The target is an N-acetyltransferase domain-containing protein from Sphingobacterium: MKIITKFVIATEQDIEKLSMLAKDISTEKFSLVVEEQQLRTYLAANFNEKHLLKEVNSLSNQWLMVSVDDRPAGFARITSKGIRPDMAPRKRMIRIADFGILKVYANTTAKDSLLQKCLELCRSYDSIWIAEYVEDSLKEYFERNAFITLHNSGEHEGLLLPAVYMLREQP

The starting design is a 74-residue minibinder: DLKELLELLKSKASEDELAYEAYKILKKLKQNFKGDYSVSDLIDYLDENVLPDSDNPDVREAIKAVIAILKAMQ

Predicted complex (target, then binder):
Amino acid sequence: MKIITKFVIATEQDIEKLSMLAKDISTEKFSLVVEEQQLRTYLAANFNEKHLLKEVNSLSNQWLMVSVDDRPAGFARITSKGIRPDMAPRKRMIRIADFGILKVYANTTAKDSLLQKCLELCRSYDSIWIAEYVEDSLKEYFERNAFITLHNSGEHEGLLLPAVYMLREQP
Amino acid sequence: DLKELLELLKSKASEDELAYEAYKILKKLKQNFKGDYSVSDLIDYLDENVLPDSDNPDVREAIKAVIAILKAMQ
């Protein structure tokens, strides 16, 4: 079993793969907790190919995809965008957004490969933050990887779901 | 010789962080410079418009690396 995490670059093929993957993962995460039309609107707005092309080319973002035997298995976006948790203004913080793995690969080390690459890319920051749906299945996984759930509450971008902030202090 | 650099960076960008960021920087230059331009025009654009807006240290390192390469082409 070959598990590899790479950057997503703005080729037509890679953008098509990312779009399909992101929509499938988001559907697995949210189909039972949001209304179908709300989910369709969210997927169309956030994961259409034109939008992703712009986001992948942005210097504000780093996009990663993990593959299992050359099949897209998961993705994450490292980004300077988003409403960060209330912290000291001099802390250098970075966000991991949309971290997700297809359910069929949940029992593989794909999520570990993806997270380790994210942590390496964030090495120069004081802390890493996540804002995710409160019932996201990966919450415990992040906690096992030194993320601490904060008391701050928020809203998941685009879906009006309750979210929690999680924070990892960098060594 | 910028086309050769762009293809080299594209071939490495999926696996190398510096190449990944540099590739995005060169694509940004390509989008903003479609007519006649000098190498110094590219350097000035990066130094005046791109570098000041970049807070990510790895992106800043990549911008400086691209500037250094462009200066070597002069």
């Amino acid at each position: 079993m070959k598990i590899i995490t790479k950057f997503v670059i703005a080729t037509e093929q890679d953008i098509e793969k990312l779009s399909m993957l992101a929509k499938d993962i988001s559907t697995e995460k949210f189909s039972l907790v949001v209304e179908e039309q709300q989910l369709r609107t969210y997927l169309a707005a956030n994961f259409n190919e034109k939008h992703l092309l712009k986001e992948v080319n942005s210097l504000s973002n780093q996009w990663l995809m993990v593959s299992v035997d050359d099949r897209p298995a998961g993705f994450a976006r490292i980004t300077s965008k988003g409403i960060r948790p209330d912290m000291a203004p001099r802390k250098r913080m970075i966000r991991i957004a949309d971290f997700g793995i297809l359910k069929v690969y949940a029992n593989t080390t794909a999520k570990d490969s993806l997270l380790q690459k994210c942590l390496e890319l964030c090495r120069s920051y004081d802390s890493i933050w996540i804002a995710e749906y409160v019932e996201d299945s990966l919450k415990e996984y992040f906690e096992r990887n030194a993320f601490i759930t904060l008391h701050n509450s928020g809203e998941h971008e685009g879906l009006l779901l309750p979210a929690v902030y999680m924070l990892r202090e960098q060594p | 010789d910028l086309k050769e650099l762009l293809e080299l960076l594209k071939s490495k960008a999926s696996e190398d962080e510096l190449a990944y960021e540099a590739y995005k920087i060169l694509k940004k230059l390509k989008q903003n410079f479609k007519g006649d331009y000098s190498v110094s025009d590219l350097i000035d654009y990066l130094d005046e418009n791109v570098l000041p807006d970049s807070d990510n240290p790895d992106v800043r390192e990549a911008i400086k690396a691209v500037i250094a390469i462009l200066k070597a082409m002069q």

The site combines target strand residues (K6, F7, N61, Q62, W63), loop residues (including I9, L59, R92 and Y125) and helix residues (including N57 and L121). The binder meets it with its second helix, the loop before that helix, and the start of its fourth.

Every structure and every effect on binding described here is predicted by computation, not measured. All changes are in the binder, and each variant is compared with the parent sequence, the best design so far.

## Variant 1

Binder E17, in the second helix, rests on target F7 and L121 and forms a salt bridge with target R123, while binder Q31 has no steady contact. What does E17T/Q31N do?

Result: The pair is predicted to be beneficial, and both changes enter the parent sequence. T17 touches only target F7, and binder D58 gains a hydrogen bond to target Q62. A smaller, uncharged residue may fit better beside the aromatic ring, though neither change is tested alone.

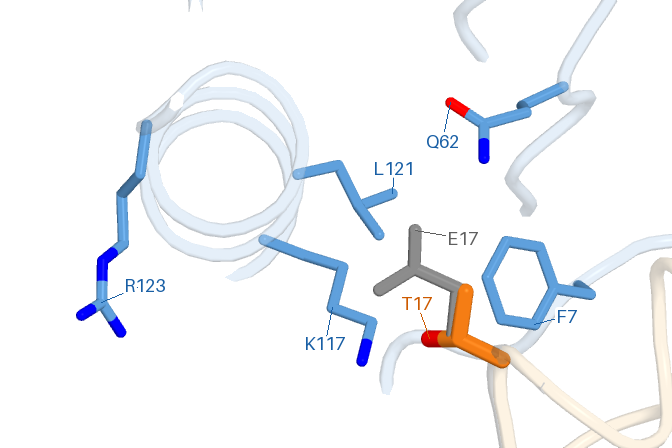
E17T near target F7, L121 and R123, with the old side chain gray, the new one orange and target residues blue. The close-ups each come from a single predicted structure, whose polar contacts are dashed; the text goes by what most predictions agree on, which may be fewer bonds.

## Variant 2

In the same helix, binder Y23 grazes target I9. Binder K24 lies against target N57 and L59 and hydrogen-bonds to the backbone of target S58 and N61. How does Y23F/K24E fare?

Result: It is predicted to diminish binding sharply, and no reliable pose emerges. Lysine can donate hydrogen bonds to backbone carbonyls and glutamate cannot, which makes K24E the likelier cause.

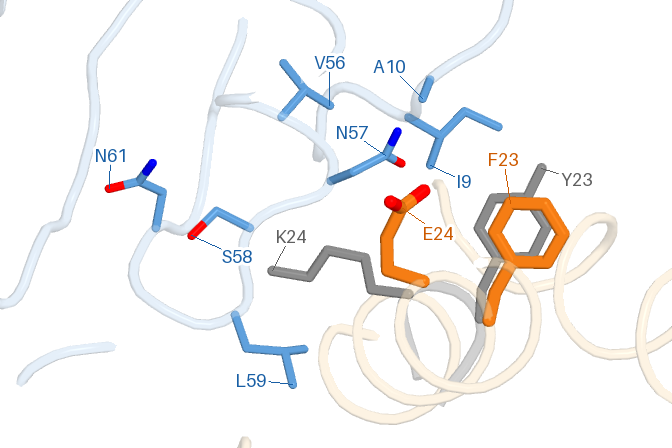
Y23F/K24E overlaid on the parent pose, near target I9, N57, S58, L59 and N61.

## Variant 3

The backbone of binder loop residue D55 hydrogen-bonds to target R92, and binder P57, in the fourth helix, rests on target Y125. What follows from D55E/P57I?

Result: The predicted effect is strongly deleterious. The pose shifts, and neither new residue holds a contact. Rigid proline and short aspartate may shape the entry into this helix.

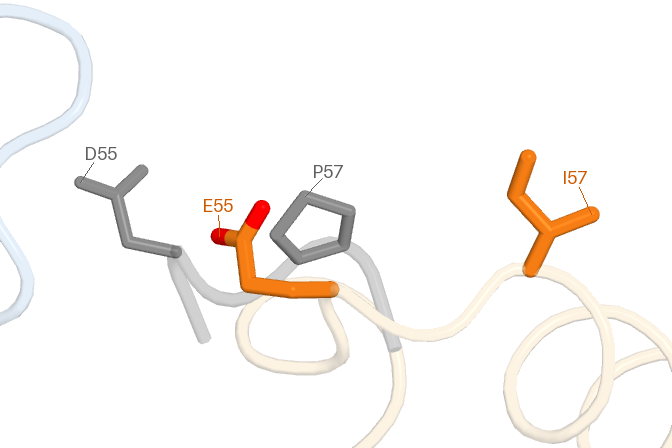
D55E/P57I, with the parent overlaid on the new pose and no target residue close enough to draw.

## Variant 4

Binder loop residue S14 touches target K6 and pairs backbone to backbone with target F7, which binder T17 also contacts. What is the effect of S14Y/T17D?

Result: These changes are predicted to diminish binding greatly, leaving the binder's placement uncertain. Tyrosine may crowd the backbone pairing, or aspartate may be poorly suited to a nonpolar neighbor.

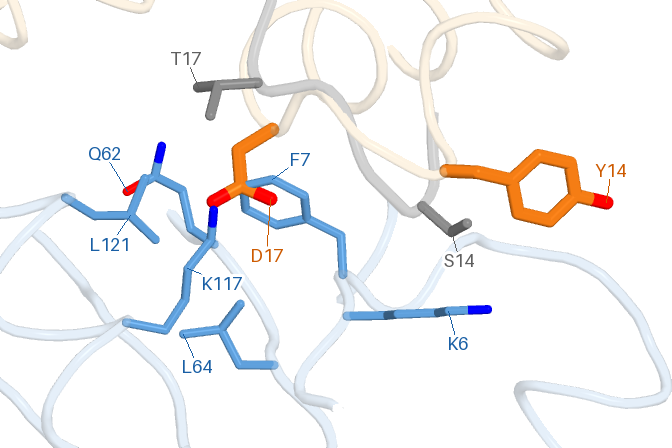
S14Y/T17D overlaid on the parent pose, near target K6, F7 and L121.

## Variant 5

Binder K24 bonds to the backbone of target S58 and N61, binder D55 to target R92, and binder D58 to target Q62. What happens with K24V/D55A/D58E?

Result: The combination is predicted to be highly deleterious, with no dependable pose. Valine lacks lysine's reach and amino group, a plausible cause, although the other changes may contribute.

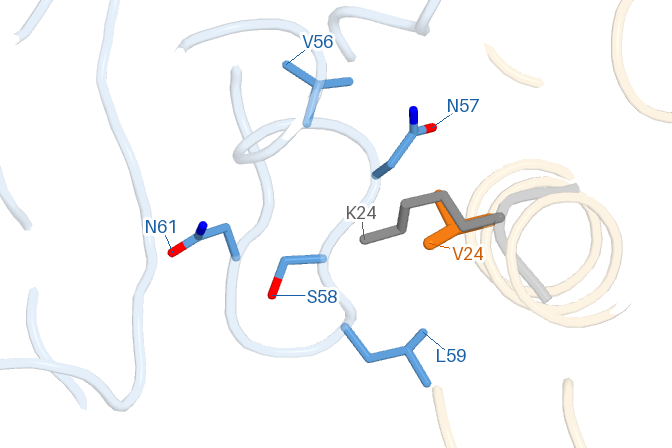
K24V near target N57, S58, L59 and N61.

## Variant 6

Binder K28 brushes target L59, one helical turn from K24 and its bonds to the target backbone. Binder D58 bonds to target Q62. How does K24E/K28S/D58N compare?

Result: Predicted binding is much diminished, and the pose is again unresolved. Sharing K24E with variant 2 strengthens the suspicion that an acid is unsuitable here.

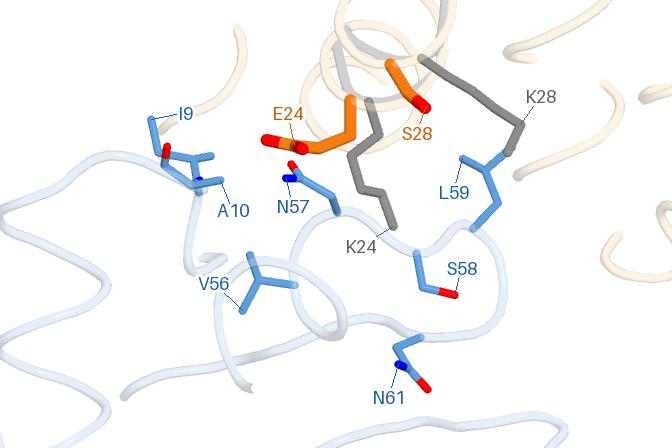
K24E/K28S overlaid on the parent pose, near target N57, S58, L59 and N61.

## Variant 7

Binder loop residue D16 only skims target F7, and binder V59, in the fourth helix, sits against target L59. What does D16E/V59A bring?

Result: It is predicted to be strongly deleterious. E16 reaches target F7 and forms a salt bridge with target K117, and A59 still touches target L59. However, binder S14 and E15 stop packing on target K6, and the backbone pairing with target F7 disappears. Losing this anchor seems to outweigh the gains.

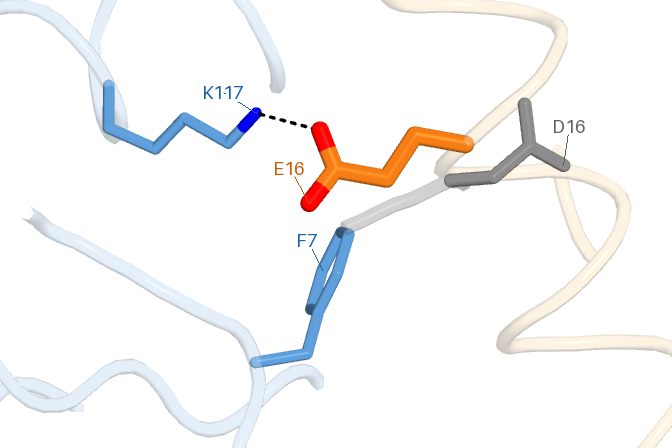
D16E near target F7 and K117.

## Variant 8

Binder Y20 lies against target F7, I9 and Q62 and hydrogen-bonds to the backbone of target W63. Binder E21 bonds to target Q62, and K24 to the backbone of target S58 and N61. What comes of Y20M/E21N/K24F?

Result: A large loss of binding is predicted. M20 and F24 both pack against the target, but the hydrogen bonds from all three positions vanish. Nonpolar contact apparently cannot replace them.

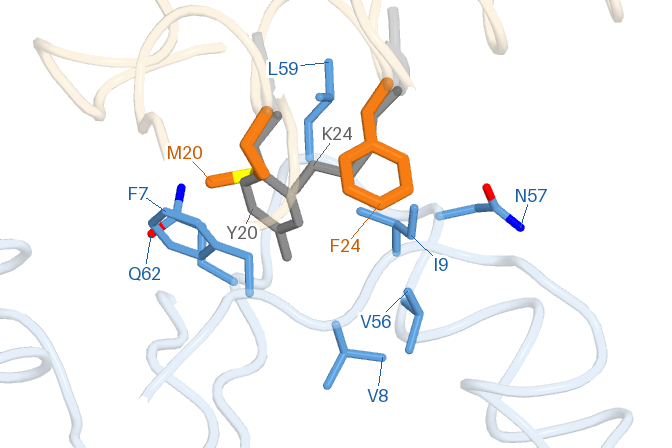
Y20M/K24F near target F7, I9, N57, L59 and Q62.

## Variant 9

Binder S14 touches target K6 and pairs with the backbone of target F7. Binder loop residue S54 has no steady contact, and D58 bonds to target Q62. Where does S14H/S54V/D58N lead?

Result: It is predicted to boost binding, and all three changes join the parent sequence. H14 keeps serine's contacts, reaches target I9 and hydrogen-bonds to target D14. N58 bonds to the backbone of target L121, while V54 stays clear of the target. Binder D55 gains a salt bridge with target R92, and binder T17 and Y23 settle against target L121 and I9, respectively. Better anchoring at both ends of the site may explain the gain, but no single change can claim it.

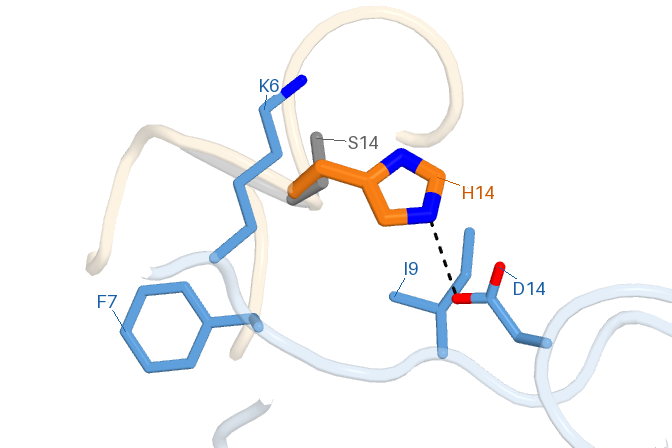
S14H near target K6, F7, I9 and D14.

## Variant 10

Binder I25, in the second helix, presses on target L59, which binder V50, in the third, scarcely reaches. What does I25L/V50L do?

Result: The pair is predicted to be deleterious. L50 now meets target L59, but L25 withdraws, and binder D55 loses its salt bridge. Side-chain shape seems to matter here even when hydrophobic character is preserved.

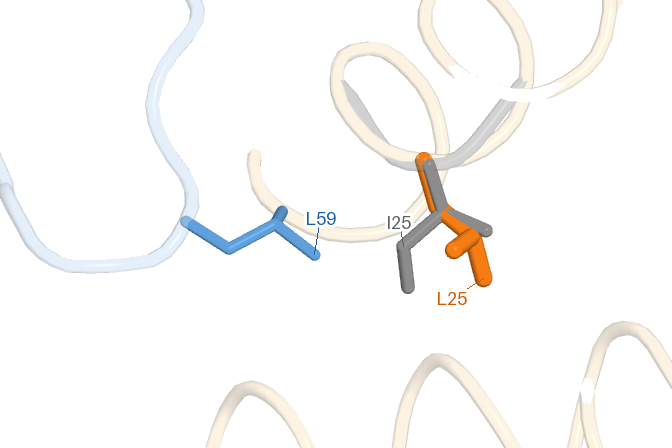
I25L beside target L59.

## Variant 11

Binder E15 forms a salt bridge with target K6. Binder K10, in the first helix, grazes target I9 and T11, and binder V50 grazes target L59. How does K10E/E15T/V50A fare?

Result: It is predicted to diminish binding. T15 touches target K6 without the salt bridge, A50 loses contact, and binder N56 loses hydrogen bonds to target Q62 and Y125. The smaller A50 may leave the loop carrying N56 less supported.

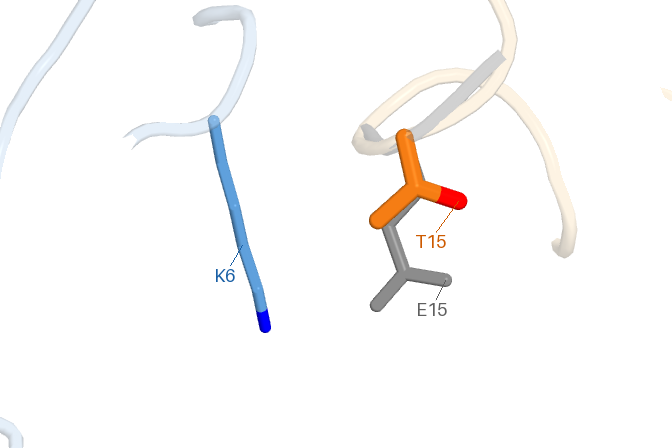
E15T beside target K6.

## Variant 12

Binder H14 contacts target K6, F7, I9 and D14, binder E21 bonds to target Q62, and binder D55 pairs with target R92. What follows from H14Q/E21D/D55M?

Result: The predicted effect is deleterious. Q14 and D21 preserve their predecessors' contacts, whereas M55 leaves target R92 and merely brushes target Y125. That lost pairing is the most visible explanation.

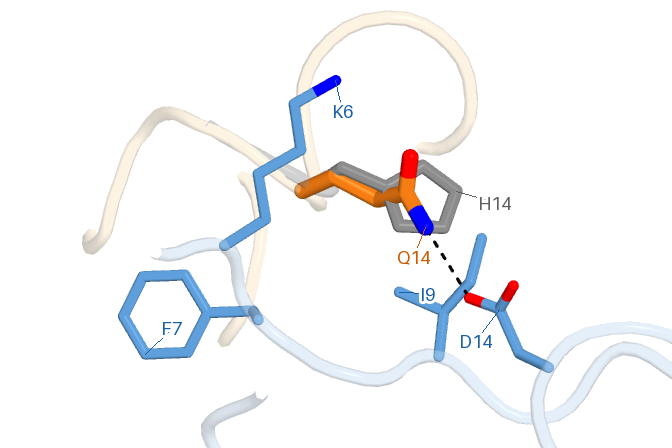
H14Q near target K6, F7, I9 and D14.

## Variant 13

Binder E15 pairs with target K6, and binder K27, in the second helix, hydrogen-bonds to the backbone of target A10. What is the effect of E15T/K27N?

Result: It is predicted to be neutral, and the parent sequence stays. T15 still touches target K6, and N27 only grazes target N57. Both lost bonds appear dispensable, suggesting that K10E or V50A matters more than E15T in variant 11.

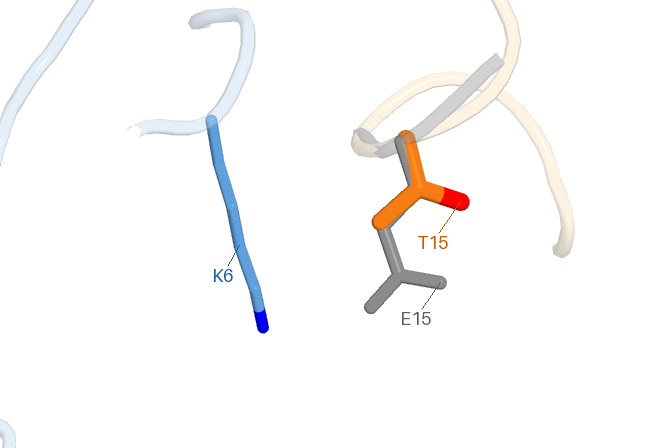
E15T next to target K6.

## Variant 14

Binder V66 and A68 lie in the fourth helix, without steady target contacts. What happens with V66A/A68E?

Result: Binding is predicted to diminish greatly. Neither new residue engages the target, though binder D55 loses its salt bridge and binder K28 and V54 meet target L59. The contacts do not explain so large an effect, and disturbed packing within the binder is one possibility.

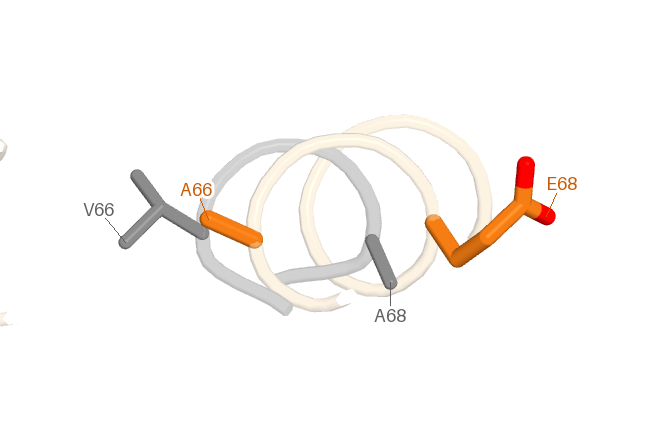
V66A/A68E, with no target residue close enough to draw.

## Variant 15

Binder E21 bonds to target Q62, I25 rests on target L59, and P57 on target Y125. How does E21Y/I25K/P57Q compare?

Result: The set is predicted to be highly deleterious. Y21 and K25 touch the same partners, but Q57 leaves target Y125. Binder Y20 and N56 lose their bonds to target W63 and Q62, respectively. Bulk at position 21 may displace these neighbors, although the other changes could also be responsible.

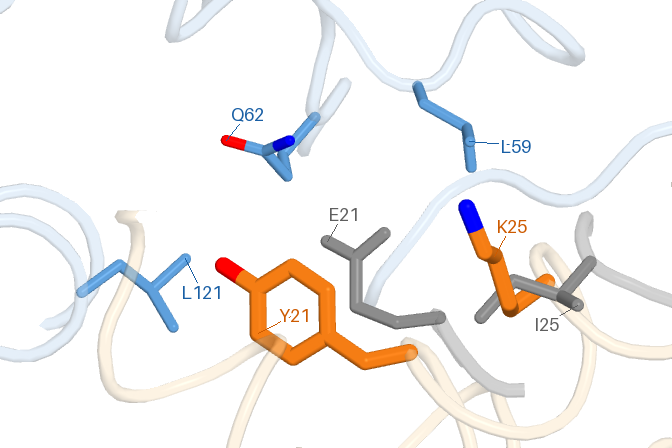
E21Y/I25K near target L59, Q62 and L121.

## Variant 16

Binder Y20 fits among target F7, I9 and Q62 and bonds to the backbone of target W63, while binder D55 pairs with target R92. What does Y20W/D55Q bring?

Result: It is predicted to diminish binding severely, and no trustworthy pose is found. Tryptophan is larger and lacks tyrosine's hydroxyl, and glutamine cannot form a salt bridge, so either could contribute.

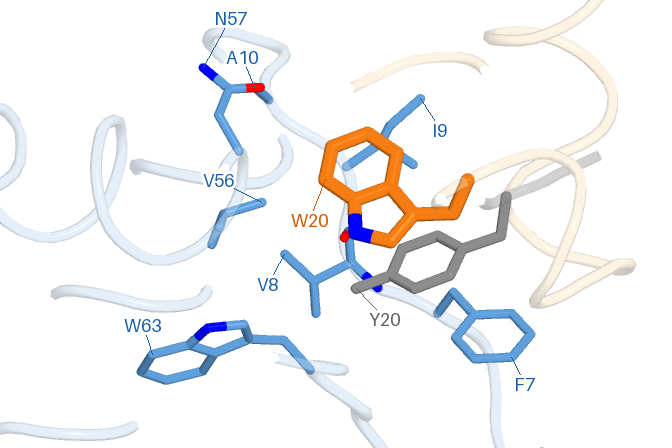
Y20W overlaid on the parent pose, near target F7, I9 and W63.

## Variant 17

Binder Y23 lies against target I9, D55 pairs with target R92, and binder V59 touches target L59. What comes of Y23F/D55M/V59L?

Result: The prediction is strongly deleterious. The new residues at 23 and 59 keep their partners, but M55 makes no steady contact and binder N56 loses its bond to target Q62. As in variant 12, methionine seems a poor substitute in this polar loop.

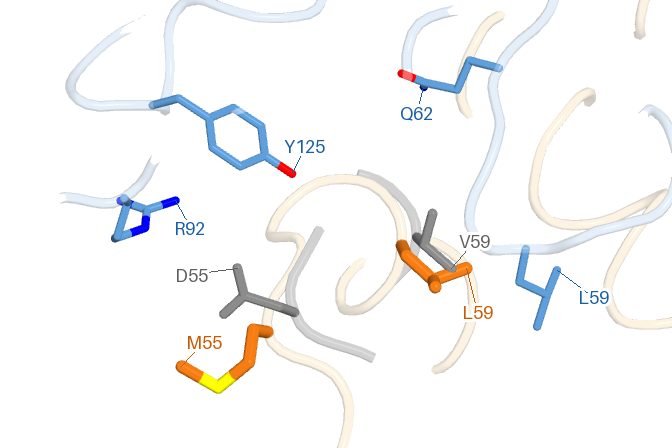
D55M/V59L near target L59, Q62, R92 and Y125.

## Variant 18

Binder K24 lies along target N57 and L59 and bonds to the backbone of target S58 and N61, while binder K28 skims target L59. What does K24T/K28H do?

Result: These changes are predicted to be highly deleterious. T24 keeps the packing but neither hydrogen bond, and H28 loses contact. Threonine is probably too short to reach those backbone atoms.

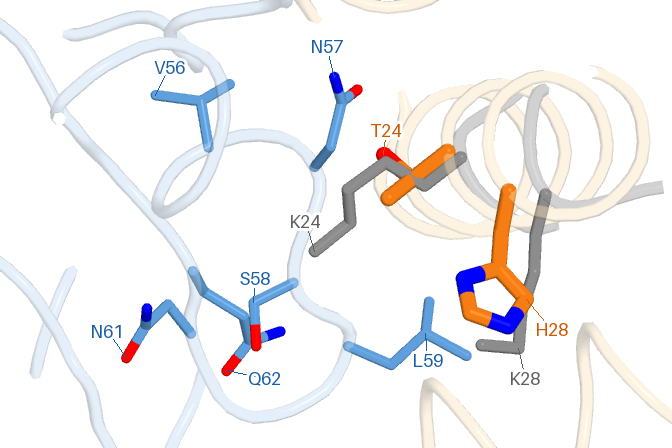
K24T/K28H near target N57, S58, L59 and N61.

## What the target favors

The best design carries S14H/E17T/Q31N/S54V/D58N and is predicted to bind better than the start, with a confidently modelled interface: DLKELLELLKSKAHEDTLAYEAYKILKKLKNNFKGDYSVSDLIDYLDENVLPDVDNPNVREAIKAVIAILKAMQ

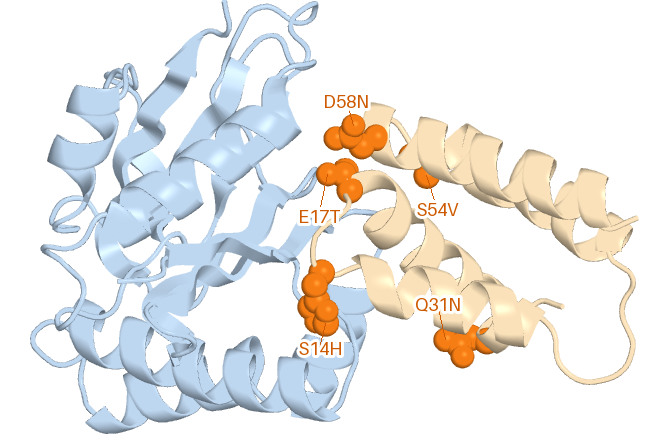
The final complex, with the target pale blue, the binder pale orange and side chains that differ from the start as orange spheres.

Because changes come in groups, preferences at individual positions are inferences. At the center, the predictions favor binder Y20, whose ring packs on target F7 and I9 while its hydroxyl reaches the backbone of target W63, and binder K24, a long donor to the backbone of target S58 and N61. Every variant replacing either is predicted to be strongly deleterious. Nearby, they favor a compact hydrogen-bonding residue at binder position 21 for target Q62, and the branched, hydrophobic binder I25 and V59 around target L59.

At one end, they favor backbone pairing between binder position 14 and target F7, with histidine reaching target D14 and a small, uncharged T17 alongside. At the other, they favor acidic binder D55 for target R92, binder P57 against target Y125, and the polar amides of binder N56 and N58.

The charges of binder E15 and K27 look optional. The predictions argue against trading the central hydrogen bonds for nonpolar bulk, adding contacts at the expense of the backbone pairing, and assuming that positions away from the interface are free to change.